Interviewer: The target is a DUF3221 domain-containing protein from Bacillales: MSKEPIGTADAEGYIIDKTENSLTIVWYVQQKDVTTKTKKEILDIAKPNALTASYSETNNFEIGDSVLIWTTGKYDDSNPRQGAATKVTLVSKADES

The starting design is a 74-residue minibinder: QSLSLEEIIAKYQPRVLALDEDAFYELVRALNAYRERNRVSASEMRRIEREYAQLPRELRRVDRLLRARRRAAQ

Predicted complex (target, then binder):
Amino acid sequence: MSKEPIGTADAEGYIIDKTENSLTIVWYVQQKDVTTKTKKEILDIAKPNALTASYSETNNFEIGDSVLIWTTGKYDDSNPRQGAATKVTLVSKADES
Amino acid sequence: QSLSLEEIIAKYQPRVLALDEDAFYELVRALNAYRERNRVSASEMRRIEREYAQLPRELRRVDRLLRARRRAAQ
């Protein structure tokens, strides 16, 4: 079965961690948990609904942002699973108020 | 004491279809726990993949609706 290269994102979630070249996102968690809990606590709640994806353009994203992410579809067996993002788009920014 | 997959879905489905946010997260947690306690059963894991192939898509749809509603309320 060939992959659809355009269209539906592979995941939509909240960023809980970032480096210069990776983003970690979780889904099926409440936004308030992302802003009030540690990374370890959030990962425990979300397991297995988490992804760490390599990506070159992380500067425009902040912890707490909601994003859509497209990946190559290749993942390792870690938790969070690890893969490579081909596209990341902002859905909503974290509110800091 | 432990519920079957079908019992879990039936327990939460009416409230999830009404977009009850707490029920949705409870359903997801119960589904994740079900998969974890059955992960060594190859036959059960194949059954889930075959009979509930659309469930991941349905969960993403509800999650998107809940997130959109929350954004509209901000």
């Amino acid at each position: 079965m060939s992959k659809e290269p355009i269209g539906t994102a592979d995941a939509e979630g909240y960023i809980i961690d970032k480096t210069e070249n990776s983003l970690t996102i979780v889904w099926y968690v409440q936004q308030k948990d992302v802003t009030t809990k540690t990374k370890k606590e959030i990962l425990d709640i979300a397991k297995p609904n988490a992804l760490t994806a390599s990506y070159s353009e992380t500067n425009n994203f902040e912890i707490g942002d909601s994003v859509l992410i497209w990946t190559t579809g290749k993942y390792d067996d870690s938790n969070p699973r690890q893969g490579a993002a081909t596209k990341v788009t902002l859905v909503s920014k974290a509110d800091e108020s | 004491q432990s519920l079957s997959l079908e019992e879990i879905i039936a327990k939460y489905q009416p409230r999830v279809l009404a977009l009850d946010e707490d029920a949705f997260y409870e359903l997801v947690r119960a589904l994740n726990a079900y998969r974890e306690r059955n992960r060594v059963s190859a036959s059960e894991m194949r059954r889930i993949e075959r009979e509930y192939a659309q469930l991941p898509r349905e969960l993403r749809r509800v999650d998107r609706l809940l997130r959109a509603r929350r954004r509209a309320a901000q």

How does it sit?

Designer: Helices 2 and 4 surround Y28, on a target loop, with binder residues F24, Y25, V28, L59 and D63. The binder's N32 meets target P48 and N49, while its R64 and R67 form salt bridges with target E12. All structures and changes in binding here are computed, and no measurement confirms them.

Interviewer: What does Q13->E do, at a helix 1 position with no lasting target contact?

Designer: Predicted binding is about the same. The glutamate also stays off the target, and the starting design remains the best design so far.

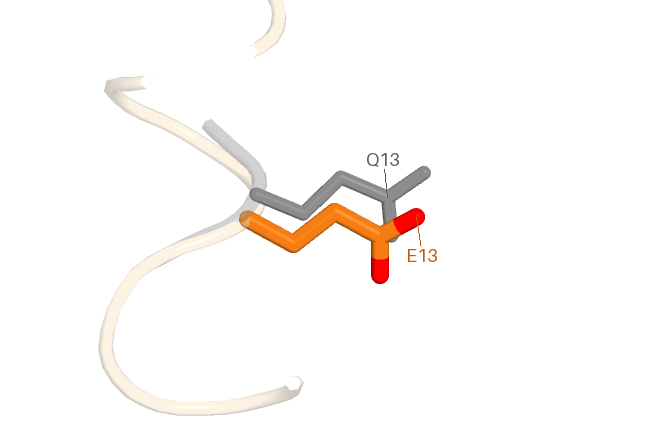
Q13->E, old side chain gray and new orange, with no target residue (otherwise blue) close enough to draw. Each close-up shows one of several predicted models, with close polar atoms joined by dashes; only those that persist from model to model count as bonds in the text.

Interviewer: And E21->L/A33->Q/Y52->V? Of these, only E21 in helix 2 reaches the target, grazing its Q30.

Designer: This candidate is expected to be a much weaker binder. It cannot be placed reliably on the target, so the cause is unclear.

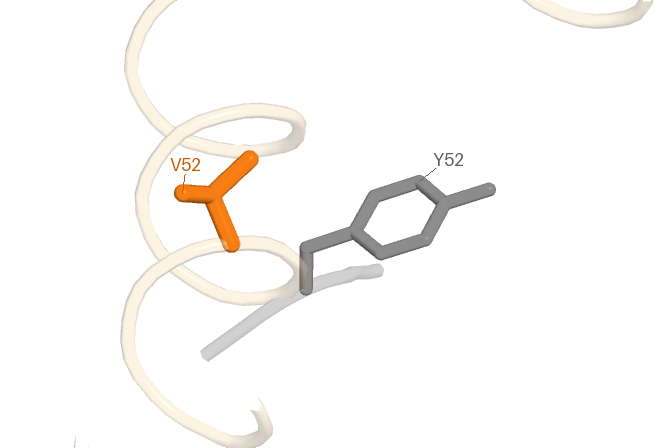
Y52->V laid onto the earlier pose, with no target residue near enough to draw.

Interviewer: S43 in helix 3 has no regular partner. What about S43->R?

Designer: A weaker binder is expected. The arginine pairs with target D77, and binder E36 with target K47, but binder N32 loses target P48 and N49. Binder R35 also approaches the like-charged target K47. Those costs may outweigh the new salt bridges.

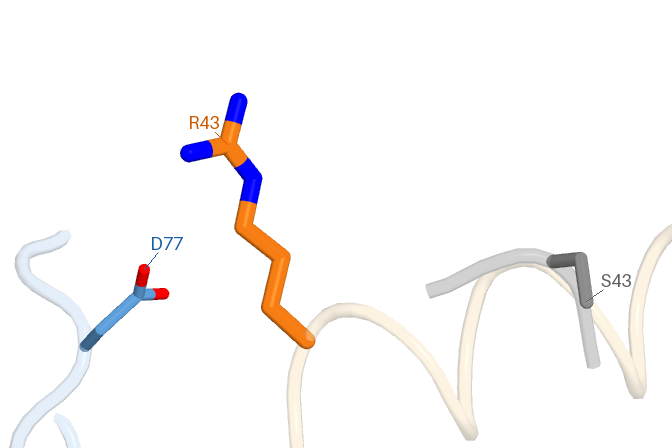
S43->R beside target D77, with the old binder laid onto the new pose.

Interviewer: R35->Y/M45->I changes helices 2 and 3, where neither old residue consistently meets the target. What happens?

Designer: It is expected to be a stronger binder and becomes the best design so far. Both new side chains rest against target P48. The pose shifts, bringing binder R46 to target Y75 while binder R29 loses its contacts. Covering the proline's nonpolar ring probably helps, though neither substitution can be credited alone.

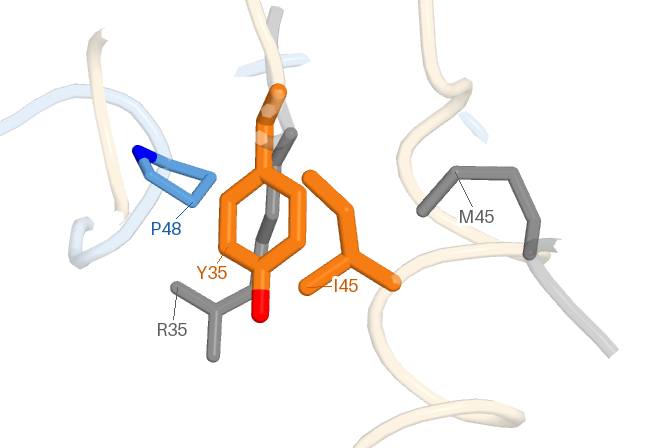
R35->Y/M45->I around target P48, with the old binder laid onto the new pose.

Interviewer: On that design, what of Q13->E/S43->R/E58->L? S43 now hydrogen-bonds to target D77, and the others lie off the interface.

Designer: The expectation is a stronger binder, so all three carry forward. R43 only brushes target D77, E13 and L58 find no partner, and binder N32 loses its bond to target N49. The contacts don't explain the gain.

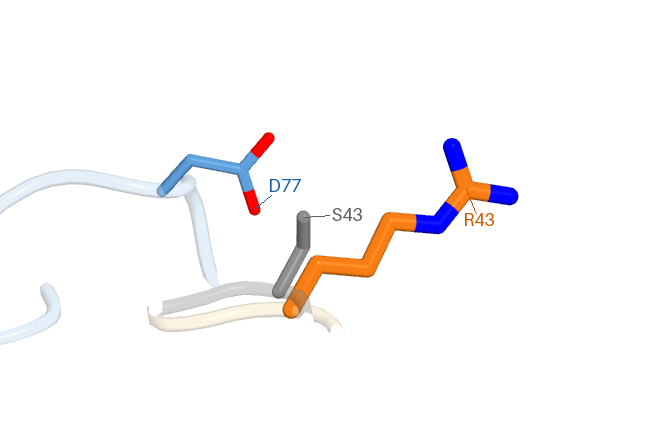
S43->R near target D77.

Interviewer: How about Y35->R/I45->E? Binder Y35 now skims target P48, and binder I45 sits against it.

Designer: That is expected to be a far weaker binder. Neither replacement holds the target, and binder R46 leaves target Y75. Charged side chains seem poorly suited to covering the proline.

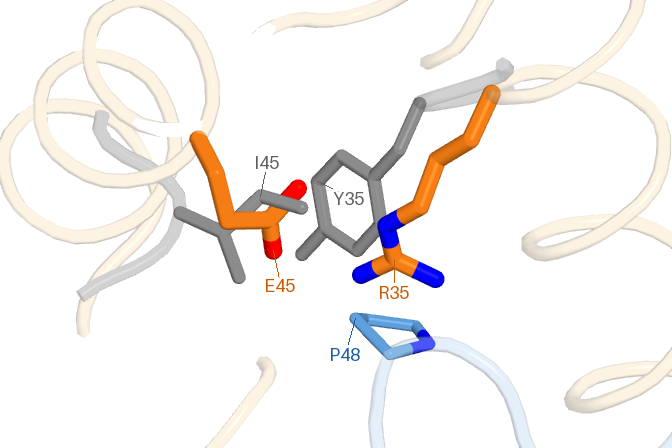
Y35->R/I45->E near target P48.

Interviewer: And L19->I/L59->M? L19 is in a loop off the interface, while L59 in helix 4 leans on target Y28.

Designer: The prediction is a weaker binder. Methionine still meets target Y28, and binder D63 gains a hydrogen bond to that residue's backbone, so the contacts offer no clear reason.

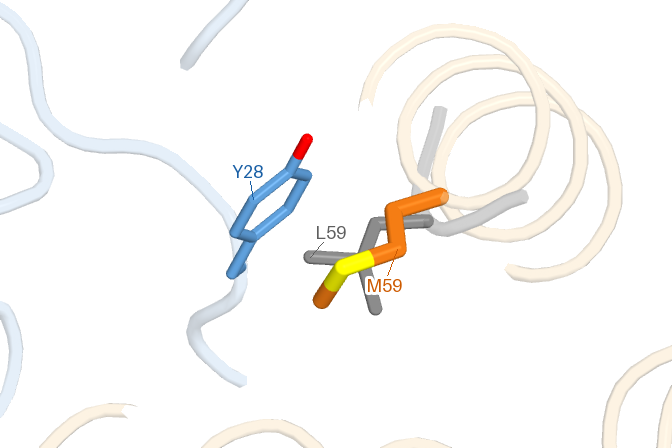
L59->M beside target Y28.

Interviewer: P56 in helix 4 just grazes target Y28. What does P56->T do?

Designer: This candidate is expected to be a much stronger binder, making it the best design so far. Threonine also only grazes the tyrosine, but binder N32 bonds to target N49 again, Y35 settles on target P48, and D63 bonds to the target's Y28 backbone. Proline lacks a backbone amide hydrogen and restricts helix geometry, so replacing it may let the binder seat better.

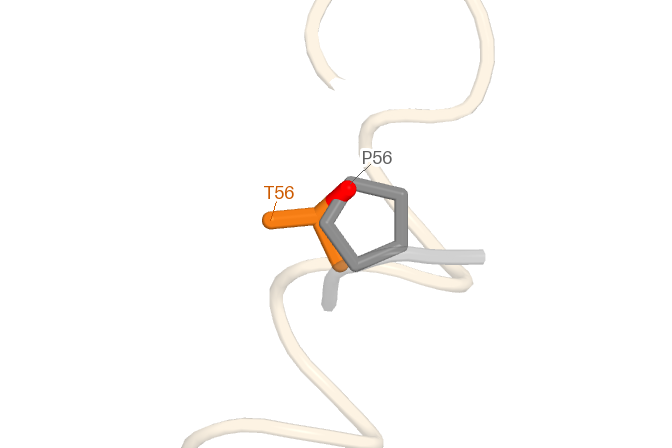
P56->T, with no target residue close enough to draw.

Interviewer: What about Y25->E/I45->V/D63->I? Y25 lies against target V29 and Q30, I45 against target P48, and D63 against target Y28.

Designer: A far weaker binder is expected, with no dependable placement on the target. Losing an aromatic ring, some nonpolar bulk and a hydrogen-bond acceptor together may be too much.

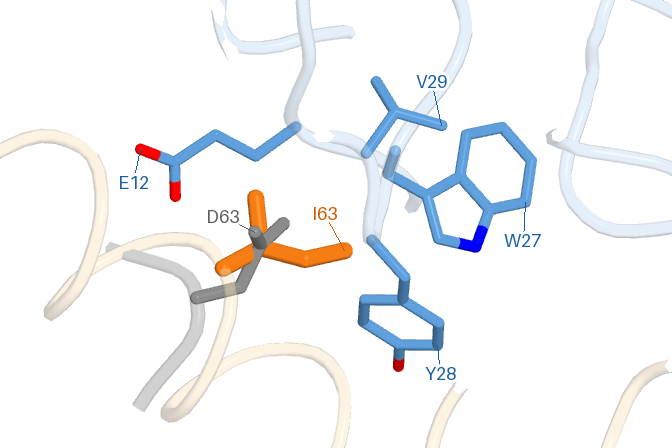
D63->I laid onto the earlier pose, with target E12, W27, Y28 and V29.

Interviewer: And Y25->F alone, at that contact with target V29 and Q30?

Designer: It is expected to bind about equally well, so tyrosine stays. Phenylalanine covers both residues plus target Y28, although binder D63 loses its hydrogen bond. The hydroxyl appears dispensable.

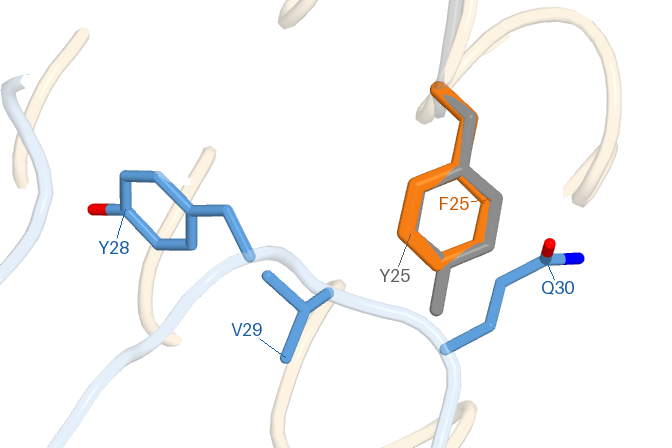
Y25->F with target Y28, V29 and Q30.

Interviewer: Binder R67 lies along target Y14 and forms a salt bridge with target E12. What does R67->S do?

Designer: Little changes in predicted binding, and it isn't kept. Serine only brushes target Y14. The lost salt bridge may matter little because binder R64 also pairs with target E12.

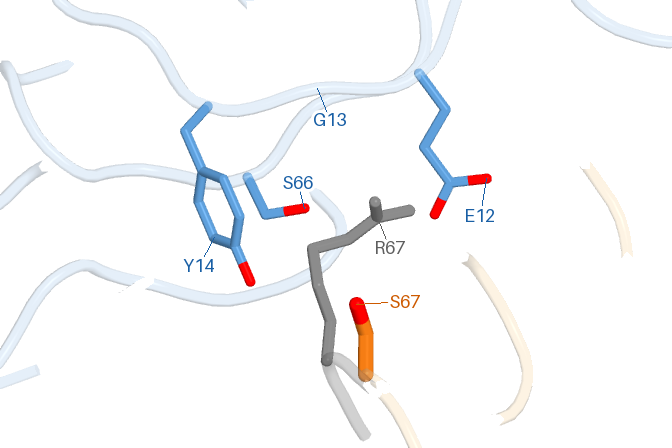
R67->S with target E12, G13, Y14 and S66.

Interviewer: How does E49->Q/L59->M/R67->H fare? E49 in helix 3 pairs with target R81, L59 meets target Y28, and R67 meets target E12 and Y14.

Designer: It is expected to be a much weaker binder. Q49 hydrogen-bonds to target N49 and H67 to target Y14, while M59 stays on target Y28. Both salt bridges go, and binder N32 loses target K47, P48 and N49. That disruption may be responsible, but no single substitution is isolated.

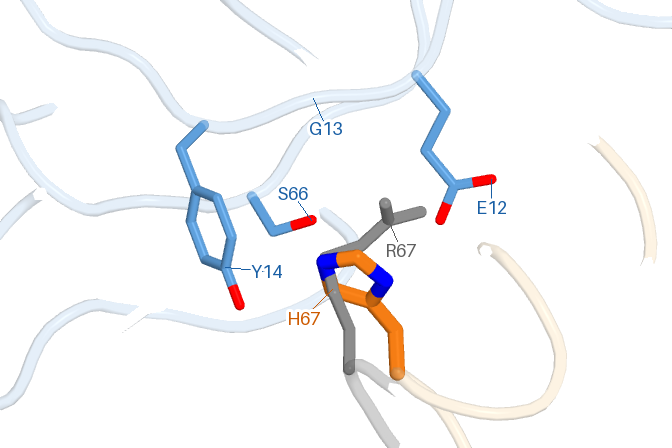
R67->H with target E12, G13, Y14 and S66.

Interviewer: What of Y25->W/E49->D/D63->E, at the contacts with target V29 and Q30, R81, and Y28 respectively?

Designer: A much weaker binder is again expected. W25 and E63 keep their partners, but D49 scarcely reaches target R81, and binder E36 loses its salt bridge to target K47. With charges unchanged, side-chain size is a plausible cause.

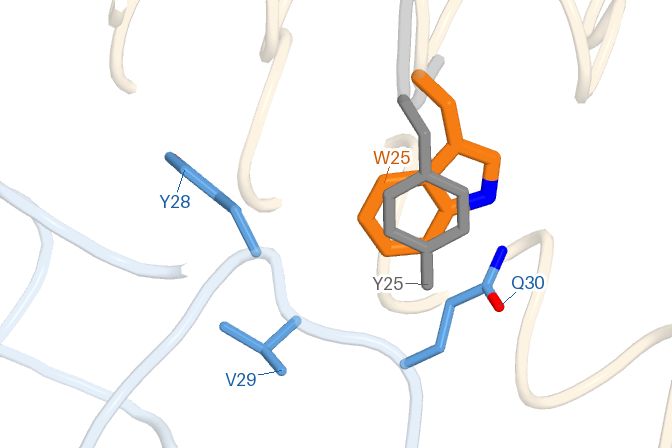
Y25->W with target Y28, V29 and Q30.

Interviewer: And E36->D/R46->M? E36 pairs with target K47. R46 lies on target Y75 and R81, bonds to the target's D76 backbone and pairs with its D77.

Designer: Binding is expected to be similar, so neither is kept. Both salt bridges disappear, but methionine still covers target Y75 and R81, and the binder backbone at A42 and R43 bonds to target D77, perhaps compensating.

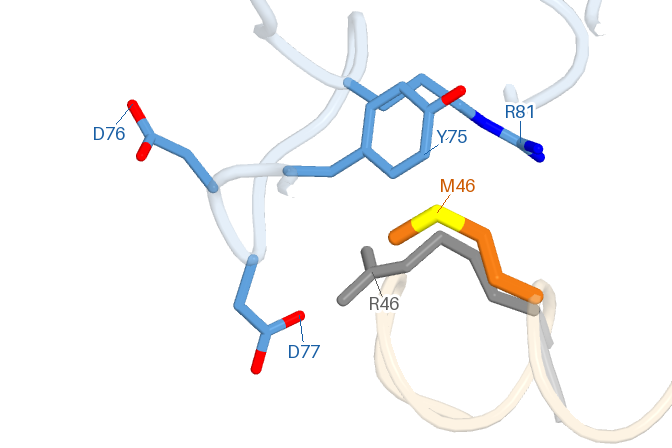
R46->M with target Y75, D76, D77 and R81.

Interviewer: In E51->A/L59->Y/D63->L, E51 has no target partner, while the other two flank target Y28. What follows?

Designer: This is expected to be a far weaker binder. The pose shifts, with Y59 meeting target W27 and Y28, and L63 moving to target E12 and Y14. Binder E36 and R64 lose their salt bridges, though R60 gains one. Reshaping the pocket around target Y28 may unseat the binder.

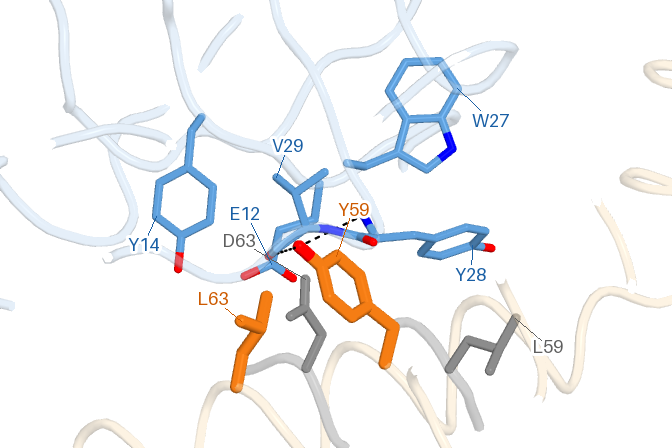
L59->Y/D63->L with target E12, Y14, W27, Y28 and V29, the old binder laid onto the new pose.

Interviewer: F24 in helix 2 presses against target Y28. What about F24->L?

Designer: That substitution alone is expected to give a much weaker binder. Leucine makes no lasting contact, the pose moves, and binder N32 loses target P48 and N49. The phenyl ring probably anchors the binder against the tyrosine.

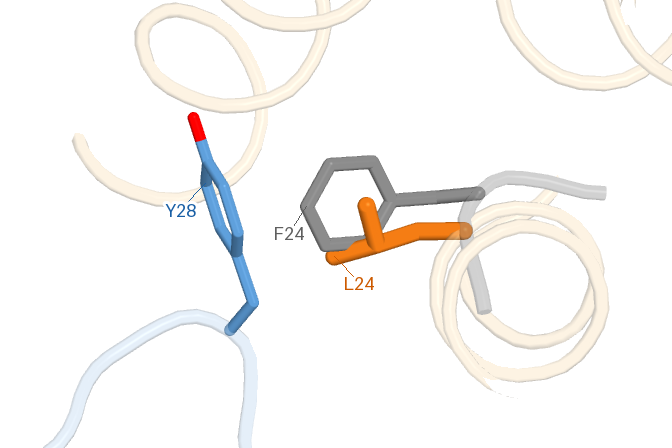
F24->L beside target Y28.

Interviewer: And F24->V, at the same contact?

Designer: It too is expected to be far weaker. Valine misses target Y28, and in the shifted pose binder N32 and Y35 leave target P48. Being nonpolar seems insufficient here without the ring's reach and flat face.

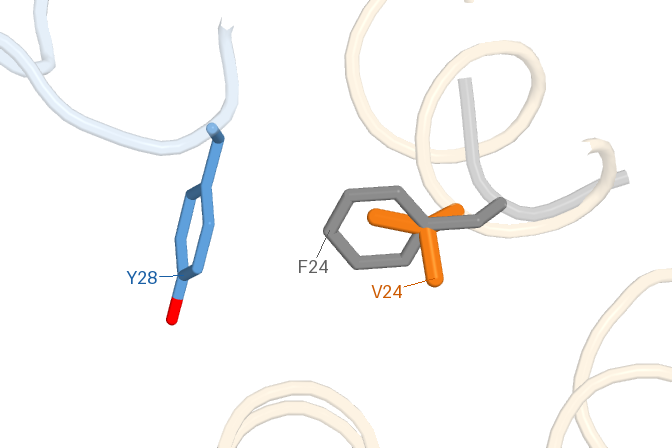
F24->V beside target Y28.

Interviewer: What does R64->Q do to binding, given that arginine's salt bridge from helix 4 to target E12?

Designer: Predicted strength is about level, so arginine stays. Glutamine hydrogen-bonds to target E12, suggesting a neutral polar partner suffices, although binder E36, D63 and R71 lose contacts.

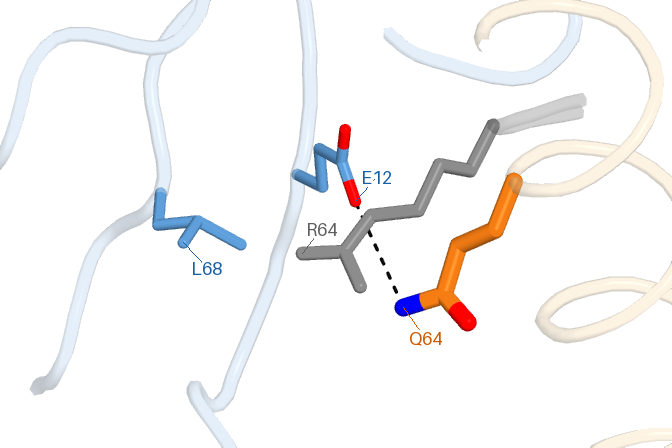
R64->Q with target E12 and L68.

Interviewer: Which design is best overall?

Designer: The one carrying Q13->E/R35->Y/S43->R/M45->I/P56->T/E58->L. It has a confidently modelled interface and is expected to be a much stronger binder than the start. Its sequence is: QSLSLEEIIAKYEPRVLALDEDAFYELVRALNAYYERNRVSAREIRRIEREYAQLTRLLRRVDRLLRARRRAAQ

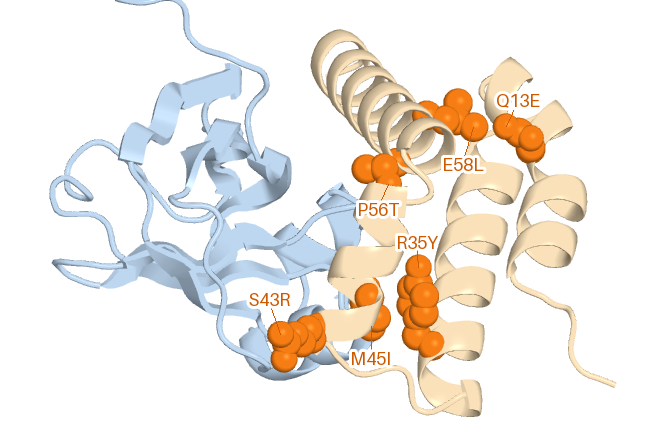
The final complex, target pale blue and binder pale orange, with side chains that differ from the start as orange spheres.

Interviewer: What does this target want from a binder?

Designer: The predictions favor a close fit around two target loop residues, Y28 and P48. Around target Y28, they favor phenylalanine at binder position 24, tyrosine or phenylalanine at 25, and threonine over proline at 56. Keeping binder L59 and D63 looks prudent, though they change only in combinations. At target P48, they favor the nonpolar surfaces of binder Y35 and I45, with N32 hydrogen-bonding alongside.

The salt bridges from binder positions 36, 46, 64 and 67 appear more negotiable, while both candidates that alter E49 fare poorly. The predictions argue against smaller aliphatic residues at 24, charges at 35 and 45 together, and assuming that an extra salt bridge makes a better design.